Interviewer: How does a nanobody grip a site where acidic side chains, which are costly to strip of water, surround a few hydrophobic ones? The target is ribonuclease VapC from an unclassified Curtobacterium.

Target sequence: MITLDANVMIARFDHHDASHERAVDVLDHHEWEEYLTSAVTLAEALVHPARISAVTKALRDLESLNILVVPVEDDDPVGIAALCARHQLQTPDAVVLHTAITTSDALVTFDTRLARAARAAGFPVIERAPGEPDWGPLIAA

Starting nanobody: QVQLVESGGGLVQAGGSLRLSCAASGSSFRILRMGWYRQAPGKQRELVAAIISNGSIRYADSVKGRFTLSRDNAKNTVYLQMNSLKPEDTAVYYCNVVSSRRYWGQGTQVTVSS

Predicted starting complex, target first:
Amino acid sequence: MITLDANVMIARFDHHDASHERAVDVLDHHEWEEYLTSAVTLAEALVHPARISAVTKALRDLESLNILVVPVEDDDPVGIAALCARHQLQTPDAVVLHTAITTSDALVTFDTRLARAARAAGFPVIERAPGEPDWGPLIAA
Amino acid sequence: QVQLVESGGGLVQAGGSLRLSCAASGSSFRILRMGWYRQAPGKQRELVAAIISNGSIRYADSVKGRFTLSRDNAKNTVYLQMNSLKPEDTAVYYCNVVSSRRYWGQGTQVTVSS
């Protein structure tokens, strides 16, 4: 199970995003994983769709990947605040990292500062698909 | 916040059947996902089957057609019916529940003798 940051979800469903191919590649490599995000992280990803009246489409795109959306509960704020303080994170980044730690095996993000914070917290982070091995002509054919 | 009670493991001969159950309990929680993972000695824990709140069910390819996941919403219980068991199904089976957090059961041993 892996937690998706807002920038990963945005890039996956917007073919004009500079990281679109990166998002497709990383999620294709992890296609057998279950995907999860925070309700707050989803809200972050929906800001642009809301501005252009595309929220219904954005929600259908998320449903097509079976992305689980977890709430923030009243016992989460202490852990979120601790991540903000320890790693100099803004609240949205601390929310998605806290969600990853409490629900998942790794965090997927394209934000290098958040990725560094996840590593400093000792939590696995995925920033891209691994390099592809050379399979030769037989596999490529 | 969520407590899991697993049951139904044991020793069975190849070709036999077992039914695992996992009951989730606790104060005020919304269950988004229930399922089963398994871990054989020296191997990584792998997904066996999971059901999410919209009713979608996912099976590992190795168990598809032999195992059936079902849910009793009134009891917050998930069942794994395991038919046509093989020695390679031998593992510790872990109940897994996701609400606001991920919860694991203590594990139940399933042993399939040839």

Designer: It has to cover the nonpolar surface while finding partners for the polar groups it buries. Every structure and every gain, loss or tie here is a computed estimate, not a measurement. Numbering runs sequentially along each chain, without an antibody scheme. Mutations are always in the binder, and each variant is compared with the best design so far, the reference.

Interviewer: Take p.Leu32Phe, p.Val98Asn and p.Arg101Phe. Leu32 rests on target Val70 and Val98 on target Met1, while Arg101 forms salt bridges with target Asp75 and Asp76.

Designer: The modelled interaction gets weaker, and no reliable pose emerges. Phenylalanine cannot pair with the aspartates, which may matter, but three simultaneous mutations obscure the cause.

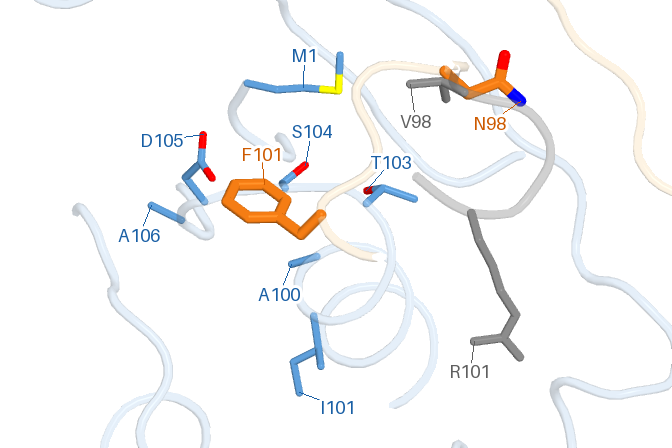
p.Arg101Phe and p.Val98Asn overlaid on the reference pose near target Met1 and Thr103, with old side chains gray, new ones orange and target residues blue. In every panel, a dashed line is a polar contact in that particular model; the description keeps to bonds found in a majority of the models.

Interviewer: What about p.Arg58Gly with p.Arg102Lys? Arg58 packs against target Trp32 and hydrogen-bonds to its backbone. Arg102 bonds to the backbone of target Thr102 and Thr103 and pairs with Asp105.

Designer: These are predicted to weaken binding greatly, leaving the placement uncertain. Glycine has no side chain, and lysine keeps the charge but offers fewer hydrogen-bond donors, so either could contribute.

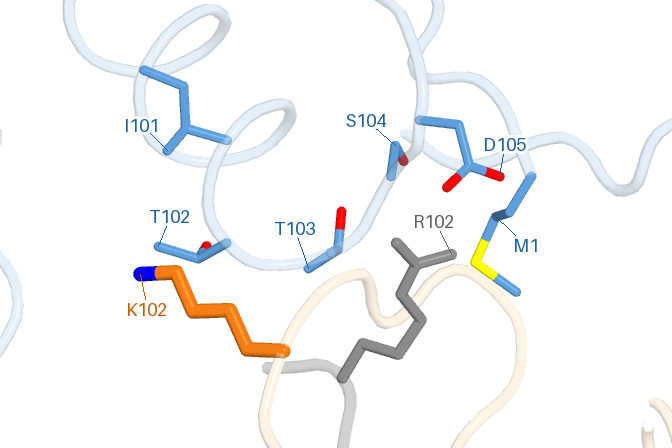
p.Arg102Lys overlaid on the reference pose beside target Thr103, Ser104 and Asp105.

Interviewer: And p.Ser56Leu with p.Ser99Thr? Ser56 has no lasting contact, and Ser99 grazes target Val70 and Pro71.

Designer: The modelled interaction gets stronger, making this the reference. Leu56 brushes target Asn66, Thr99 grazes the same pair as before, and binder Arg102 gains packing on target Met1. Such small changes don't clearly explain the gain.

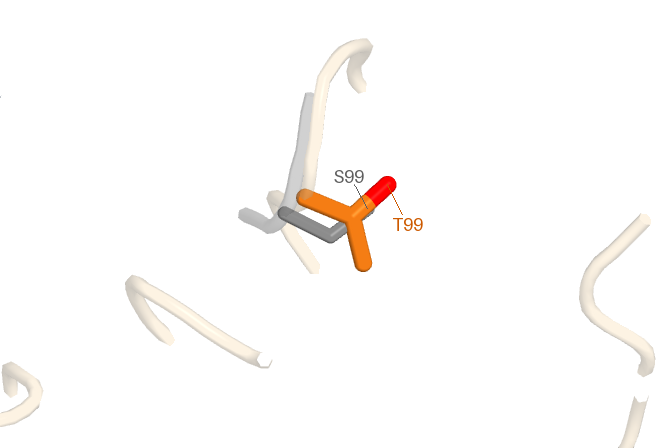
p.Ser99Thr, with no target residue close enough to draw.

Interviewer: Consider p.Ala50Phe and p.Arg58Leu. Ala50 just reaches target Glu34. Arg58 lies along the target's Trp32 to Glu34 stretch, bonding to its backbone.

Designer: The modelled interaction gets much weaker, with no dependable pose. Leucine's side chain cannot donate those hydrogen bonds, and phenylalanine may crowd the glutamate.

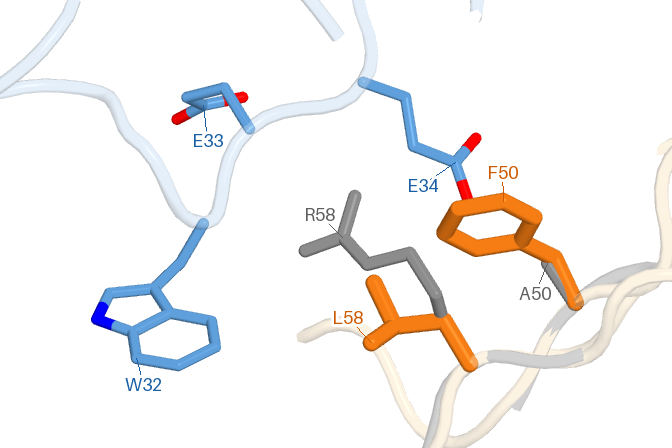
p.Arg58Leu and p.Ala50Phe overlaid on the reference pose by target Trp32, Glu33 and Glu34.

Interviewer: What happens with p.Arg33Ala and p.Leu56Asp? Arg33 packs on target Met1, Glu34 and Leu68, with a salt bridge to Glu34. Leu56 brushes target Asn66.

Designer: The pair is predicted to weaken binding. Asp56 hydrogen-bonds to Asn66, but Ala33 hardly reaches Met1 and Leu68, and binder Arg58 loses hold of target Trp32. Alanine may be too small to cover this patch.

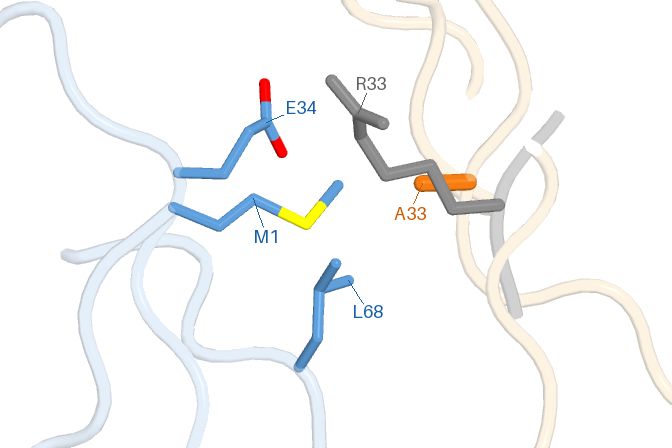
p.Arg33Ala near target Met1, Glu34 and Leu68.

Interviewer: Suppose those positions take p.Arg33His and p.Leu56Tyr, alongside p.Ser100Tyr, where serine touches target Glu73.

Designer: The modelled interaction gets far weaker. Tyr100 packs on target Pro71 and Glu73, but Tyr56 finds no stable contact, and His33 keeps only target Met1. Lost coverage of target Leu68 and Glu34 is one possible cause.

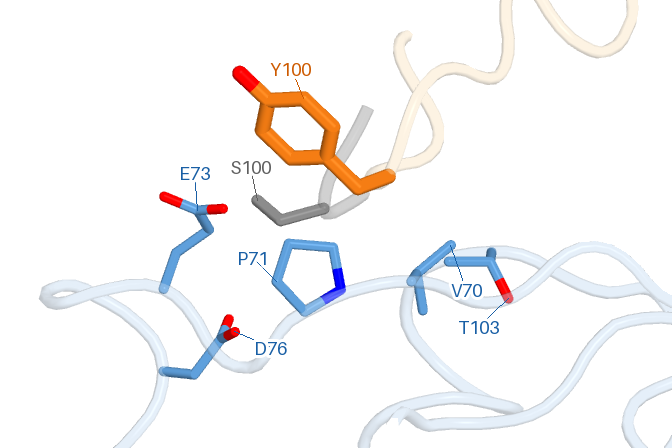
p.Ser100Tyr near target Pro71, Glu73 and Asp76.

Interviewer: How about p.Ile52Arg, p.Ser100Phe and p.Arg102Lys? Ile52 sits on target Leu68, Ser100 on Glu73, and Arg102 spans the target's Met1 and Thr102 to Asp105.

Designer: Binding is predicted to weaken sharply, and the pose is unreliable. A charge against Leu68 could be costly. Lys102 again accompanies a large loss, though never alone.

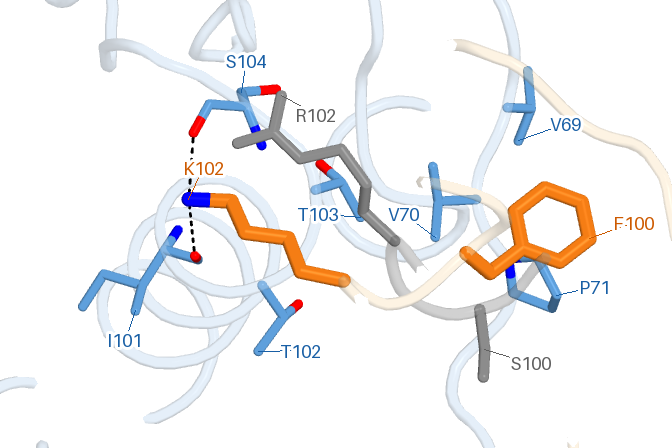
p.Arg102Lys and p.Ser100Phe near target Pro71, Thr103 and Ser104.

Interviewer: Take p.Arg33Lys and p.Val98Ile. Both original residues touch target Met1, and Arg33 also holds Glu34 and Leu68.

Designer: The modelled interaction is about unchanged, so the reference stays. Lys33 keeps Met1 and the Glu34 salt bridge but loses Leu68, while Ile98 skims target Met1, Leu36 and Thr103. Similar chemistry apparently does a similar job.

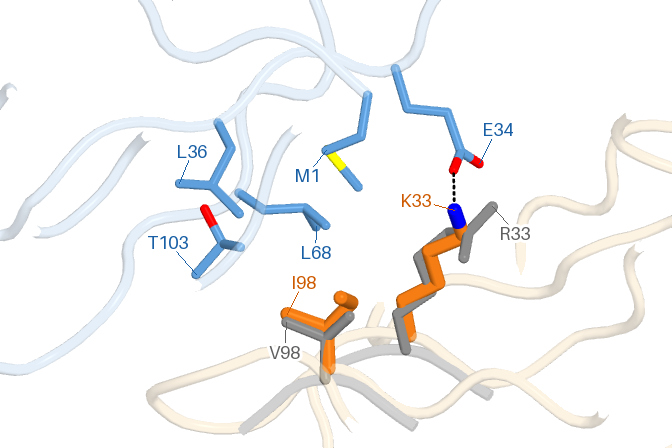
p.Arg33Lys and p.Val98Ile among target Met1, Glu34, Leu36 and Leu68.

Interviewer: And p.Arg33Lys with p.Ala50Gln and p.Ile52Pro? Arg33 and Ala50 meet target Glu34, the latter faintly, and Ile52 covers target Leu68.

Designer: That is predicted to weaken binding severely, without a trustworthy pose. Lys33 is tolerated in the previous variant, so suspicion falls on added bulk at 50 or proline distorting the CDR2 backbone.

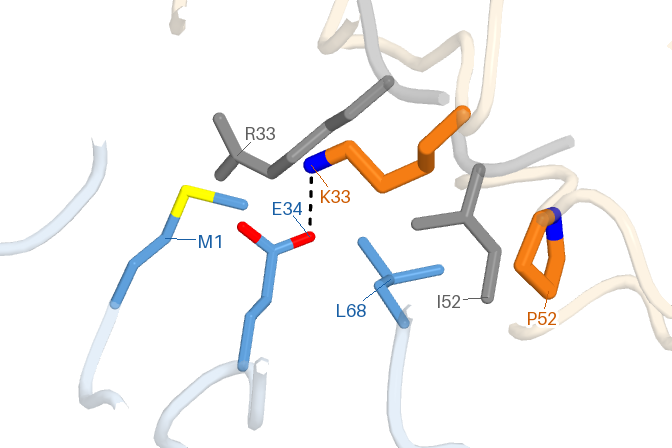
p.Arg33Lys and p.Ile52Pro near target Met1, Glu34 and Leu68.

Interviewer: What does p.Arg33Leu do alone, replacing the residue that packs on target Met1 and Leu68 and pairs with Glu34?

Designer: The modelled interaction gets stronger, and this becomes the reference. Leu33 packs on all three without a salt bridge. Binder Val98 gains target Thr103, although Arg58 and Arg102 lose some backbone hydrogen bonds. I infer that nonpolar coverage matters more here than charge, since leucine covers the patch without having to shed water from a charged group.

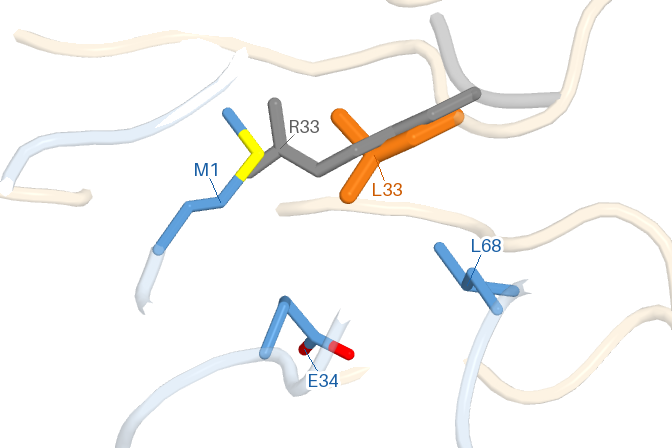
p.Arg33Leu against target Met1, Glu34 and Leu68.

Interviewer: Then p.Leu56Arg and p.Ser100Tyr? Leu56 now packs on target Asn66, and Ser100 on target Glu73.

Designer: Predicted binding stays roughly level, and neither is kept. Arg56 still meets Asn66. Tyr100 spreads over target Pro71, Glu73, Asp75 and Asp76, hydrogen-bonding to Asp75, while binder Val98 loses target Thr103. More contacts need not mean a better fit.

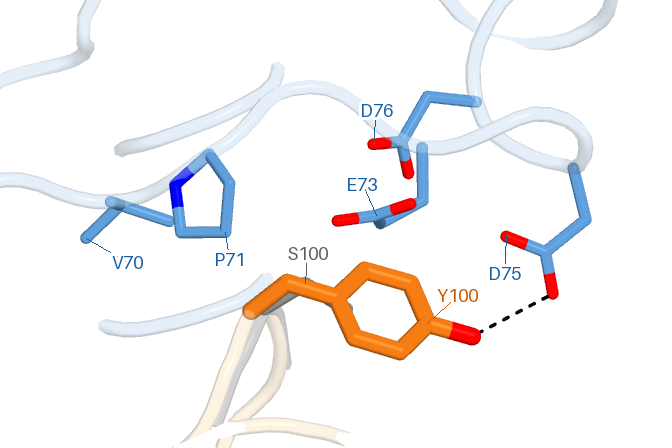
p.Ser100Tyr beside target Pro71, Glu73, Asp75 and Asp76.

Interviewer: Consider p.Leu33Lys, p.Leu56Tyr and p.Arg101Pro. Leu33 covers target Met1, Glu34 and Leu68, Leu56 meets Asn66, and Arg101 pairs with Asp75 and Asp76.

Designer: The modelled interaction gets much weaker, and its geometry is uncertain. Proline cannot form those salt bridges and constrains CDR3, a plausible cause, though lysine also undoes the leucine gain.

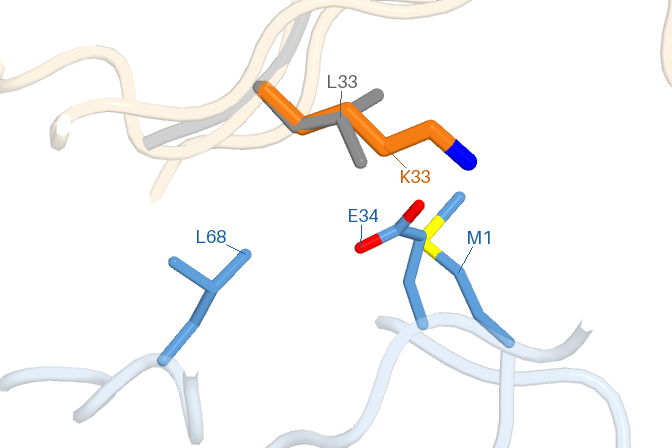
p.Leu33Lys overlaid on the reference pose near target Met1, Glu34 and Leu68.

Interviewer: What of p.Ile52Phe and p.Ser100Val? Ile52 touches target Asn66 and Leu68, and Ser100 touches Glu73.

Designer: They are predicted to weaken binding greatly, with no convincing pose. Phenylalanine may fit poorly, or valine may suit the acidic surroundings badly. The two can't be separated.

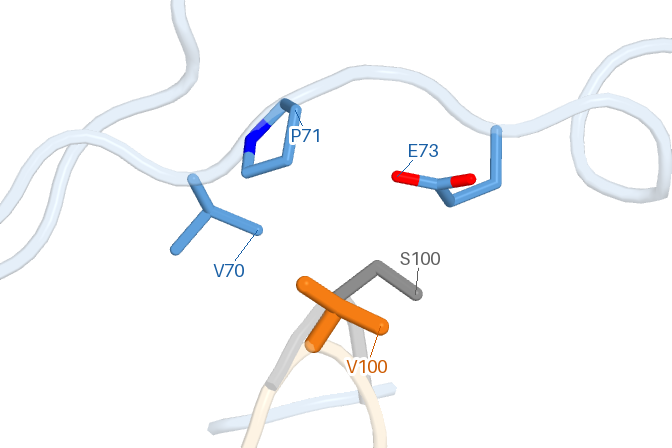
p.Ser100Val near target Val70, Pro71 and Glu73.

Interviewer: And p.Phe29Ser with p.Ser100Asn? Phe29 has no persistent contact, while Ser100 rests on target Glu73.

Designer: The modelled interaction gets stronger, so both enter the reference. Ser29 hydrogen-bonds to Glu73. Asn100 retains Glu73, hydrogen-bonds to target Asp75 and Asp76, and makes a backbone hydrogen bond with target Thr102. Compact donors probably suit these carboxylates, though the credit can't be divided.

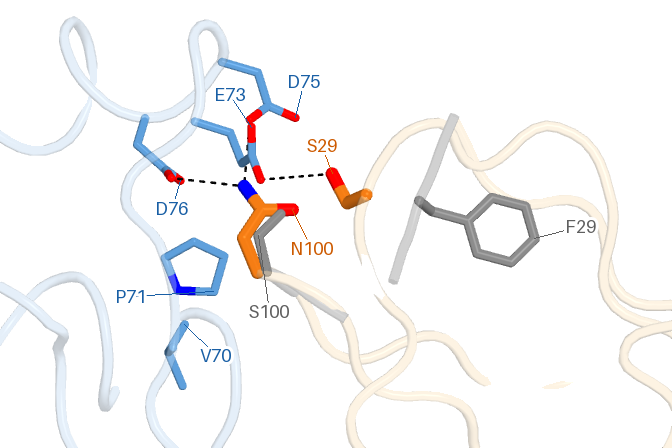
p.Ser100Asn and p.Phe29Ser near target Glu73, Asp75 and Asp76.

Interviewer: Take p.Asn100Tyr and p.Arg101Pro. Both existing residues engage target Asp75, Asp76 and Thr102.

Designer: Binding is predicted to weaken drastically, and no placement is reliable. Replacing both partners of the aspartates together probably dismantles that polar network.

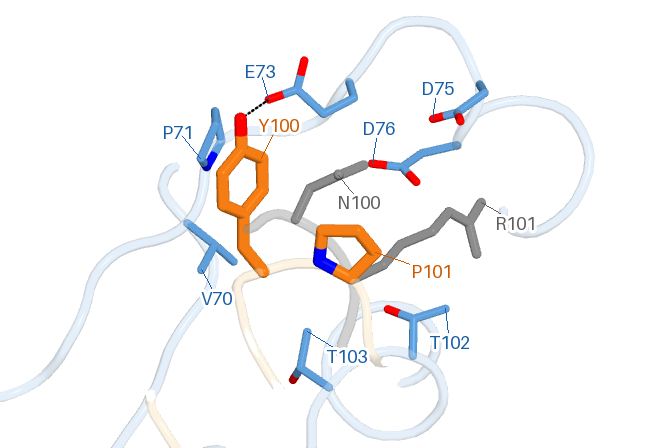
p.Asn100Tyr and p.Arg101Pro near target Asp75, Asp76 and Thr102.

Interviewer: What about p.Arg58Leu by itself? Arg58 now bonds to the backbone of target Glu31 and Trp32 and pairs with Glu34.

Designer: The modelled interaction gets weaker. Leu58 scarcely touches Glu34. Binder Tyr37 picks up a hydrogen bond to it, but Ser29 loses target Glu73. Unlike position 33, this position appears to need arginine's reach and polar tip.

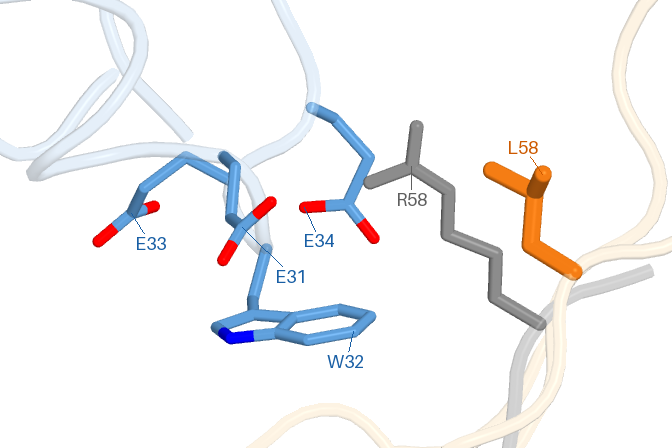
p.Arg58Leu beside target Glu31, Trp32, Glu33 and Glu34.

Interviewer: Consider p.Ser29Phe, p.Leu33Arg and p.Asn100Tyr. Ser29 bonds to target Glu73, Leu33 covers Met1, Glu34 and Leu68, and Asn100 bonds to Asp75 and Asp76.

Designer: The modelled interaction gets far weaker, lacking a credible pose. Three residues from earlier gains disappear together, so the losses may accumulate.

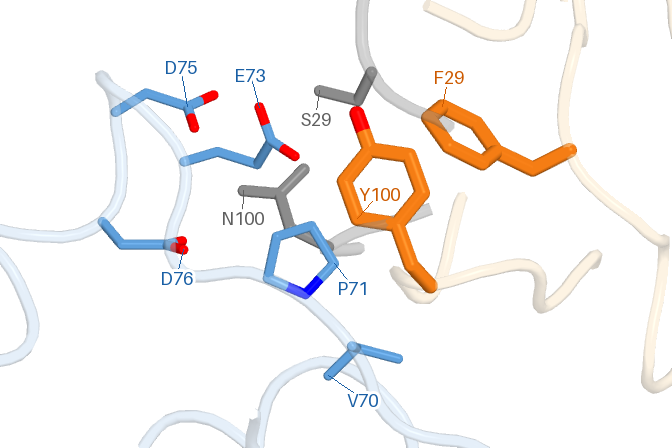
p.Asn100Tyr and p.Ser29Phe near target Glu73, Asp75 and Asp76.

Interviewer: And p.Leu33Met, p.Ile52His and p.Leu56Tyr? Leu33 covers that same patch, Ile52 touches target Leu68, and Leu56 target Asn66.

Designer: Together they are predicted to strengthen binding and become the reference. Met33 packs on Leu68 and Tyr56 on Asn66, while His52 packs on both and hydrogen-bonds to target Glu34. Binder Tyr37 gains target Met1, though Ser29 loses its bond to target Glu73. Histidine may help by combining packing with a polar partner for Glu34, but no variant isolates it.

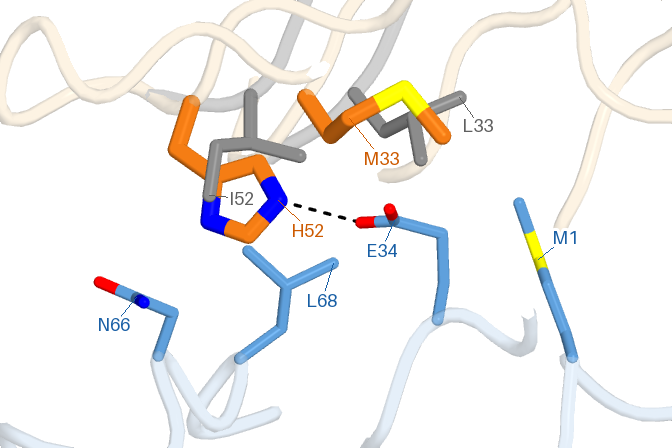
p.Ile52His and p.Leu33Met among target Met1, Glu34, Asn66 and Leu68.

Interviewer: Which design comes out best overall?

Designer: That one, with a confidently modelled interface and much stronger predicted binding than the start. It carries p.Phe29Ser, p.Arg33Met, p.Ile52His, p.Ser56Tyr, p.Ser99Thr and p.Ser100Asn.

Final sequence: QVQLVESGGGLVQAGGSLRLSCAASGSSSRILMMGWYRQAPGKQRELVAAIHSNGYIRYADSVKGRFTLSRDNAKNTVYLQMNSLKPEDTAVYYCNVVTNRRYWGQGTQVTVSS

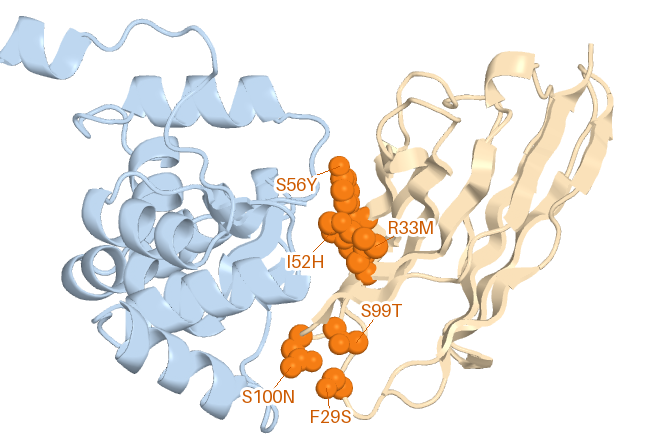
The whole final complex, with the target pale blue, the binder pale orange and side chains that differ from the start as orange spheres.

Interviewer: So what does this target want from a binder?

Designer: The predictions favor nonpolar coverage of the target's Met1, Leu68 and Val70, supplied by leucine or methionine at binder position 33, with Leu32 and Val98 nearby. Binder His52 and Tyr56 suit the edge by target Asn66, at least in combination.

Around that patch, they favor hydrogen-bond donors and positive charge: binder Arg58 for the target's Glu31 to Glu34 loop, Asn100 and Arg101 for its Asp75 and Asp76 region, and Arg102 for its Thr102 to Asp105 stretch.

They disfavor leucine at 58 and, less directly, alanine or histidine at 33, bulk at 50, proline at 52 or 101, and lysine at 102. Those less direct warnings come from combined mutations, so they remain tentative.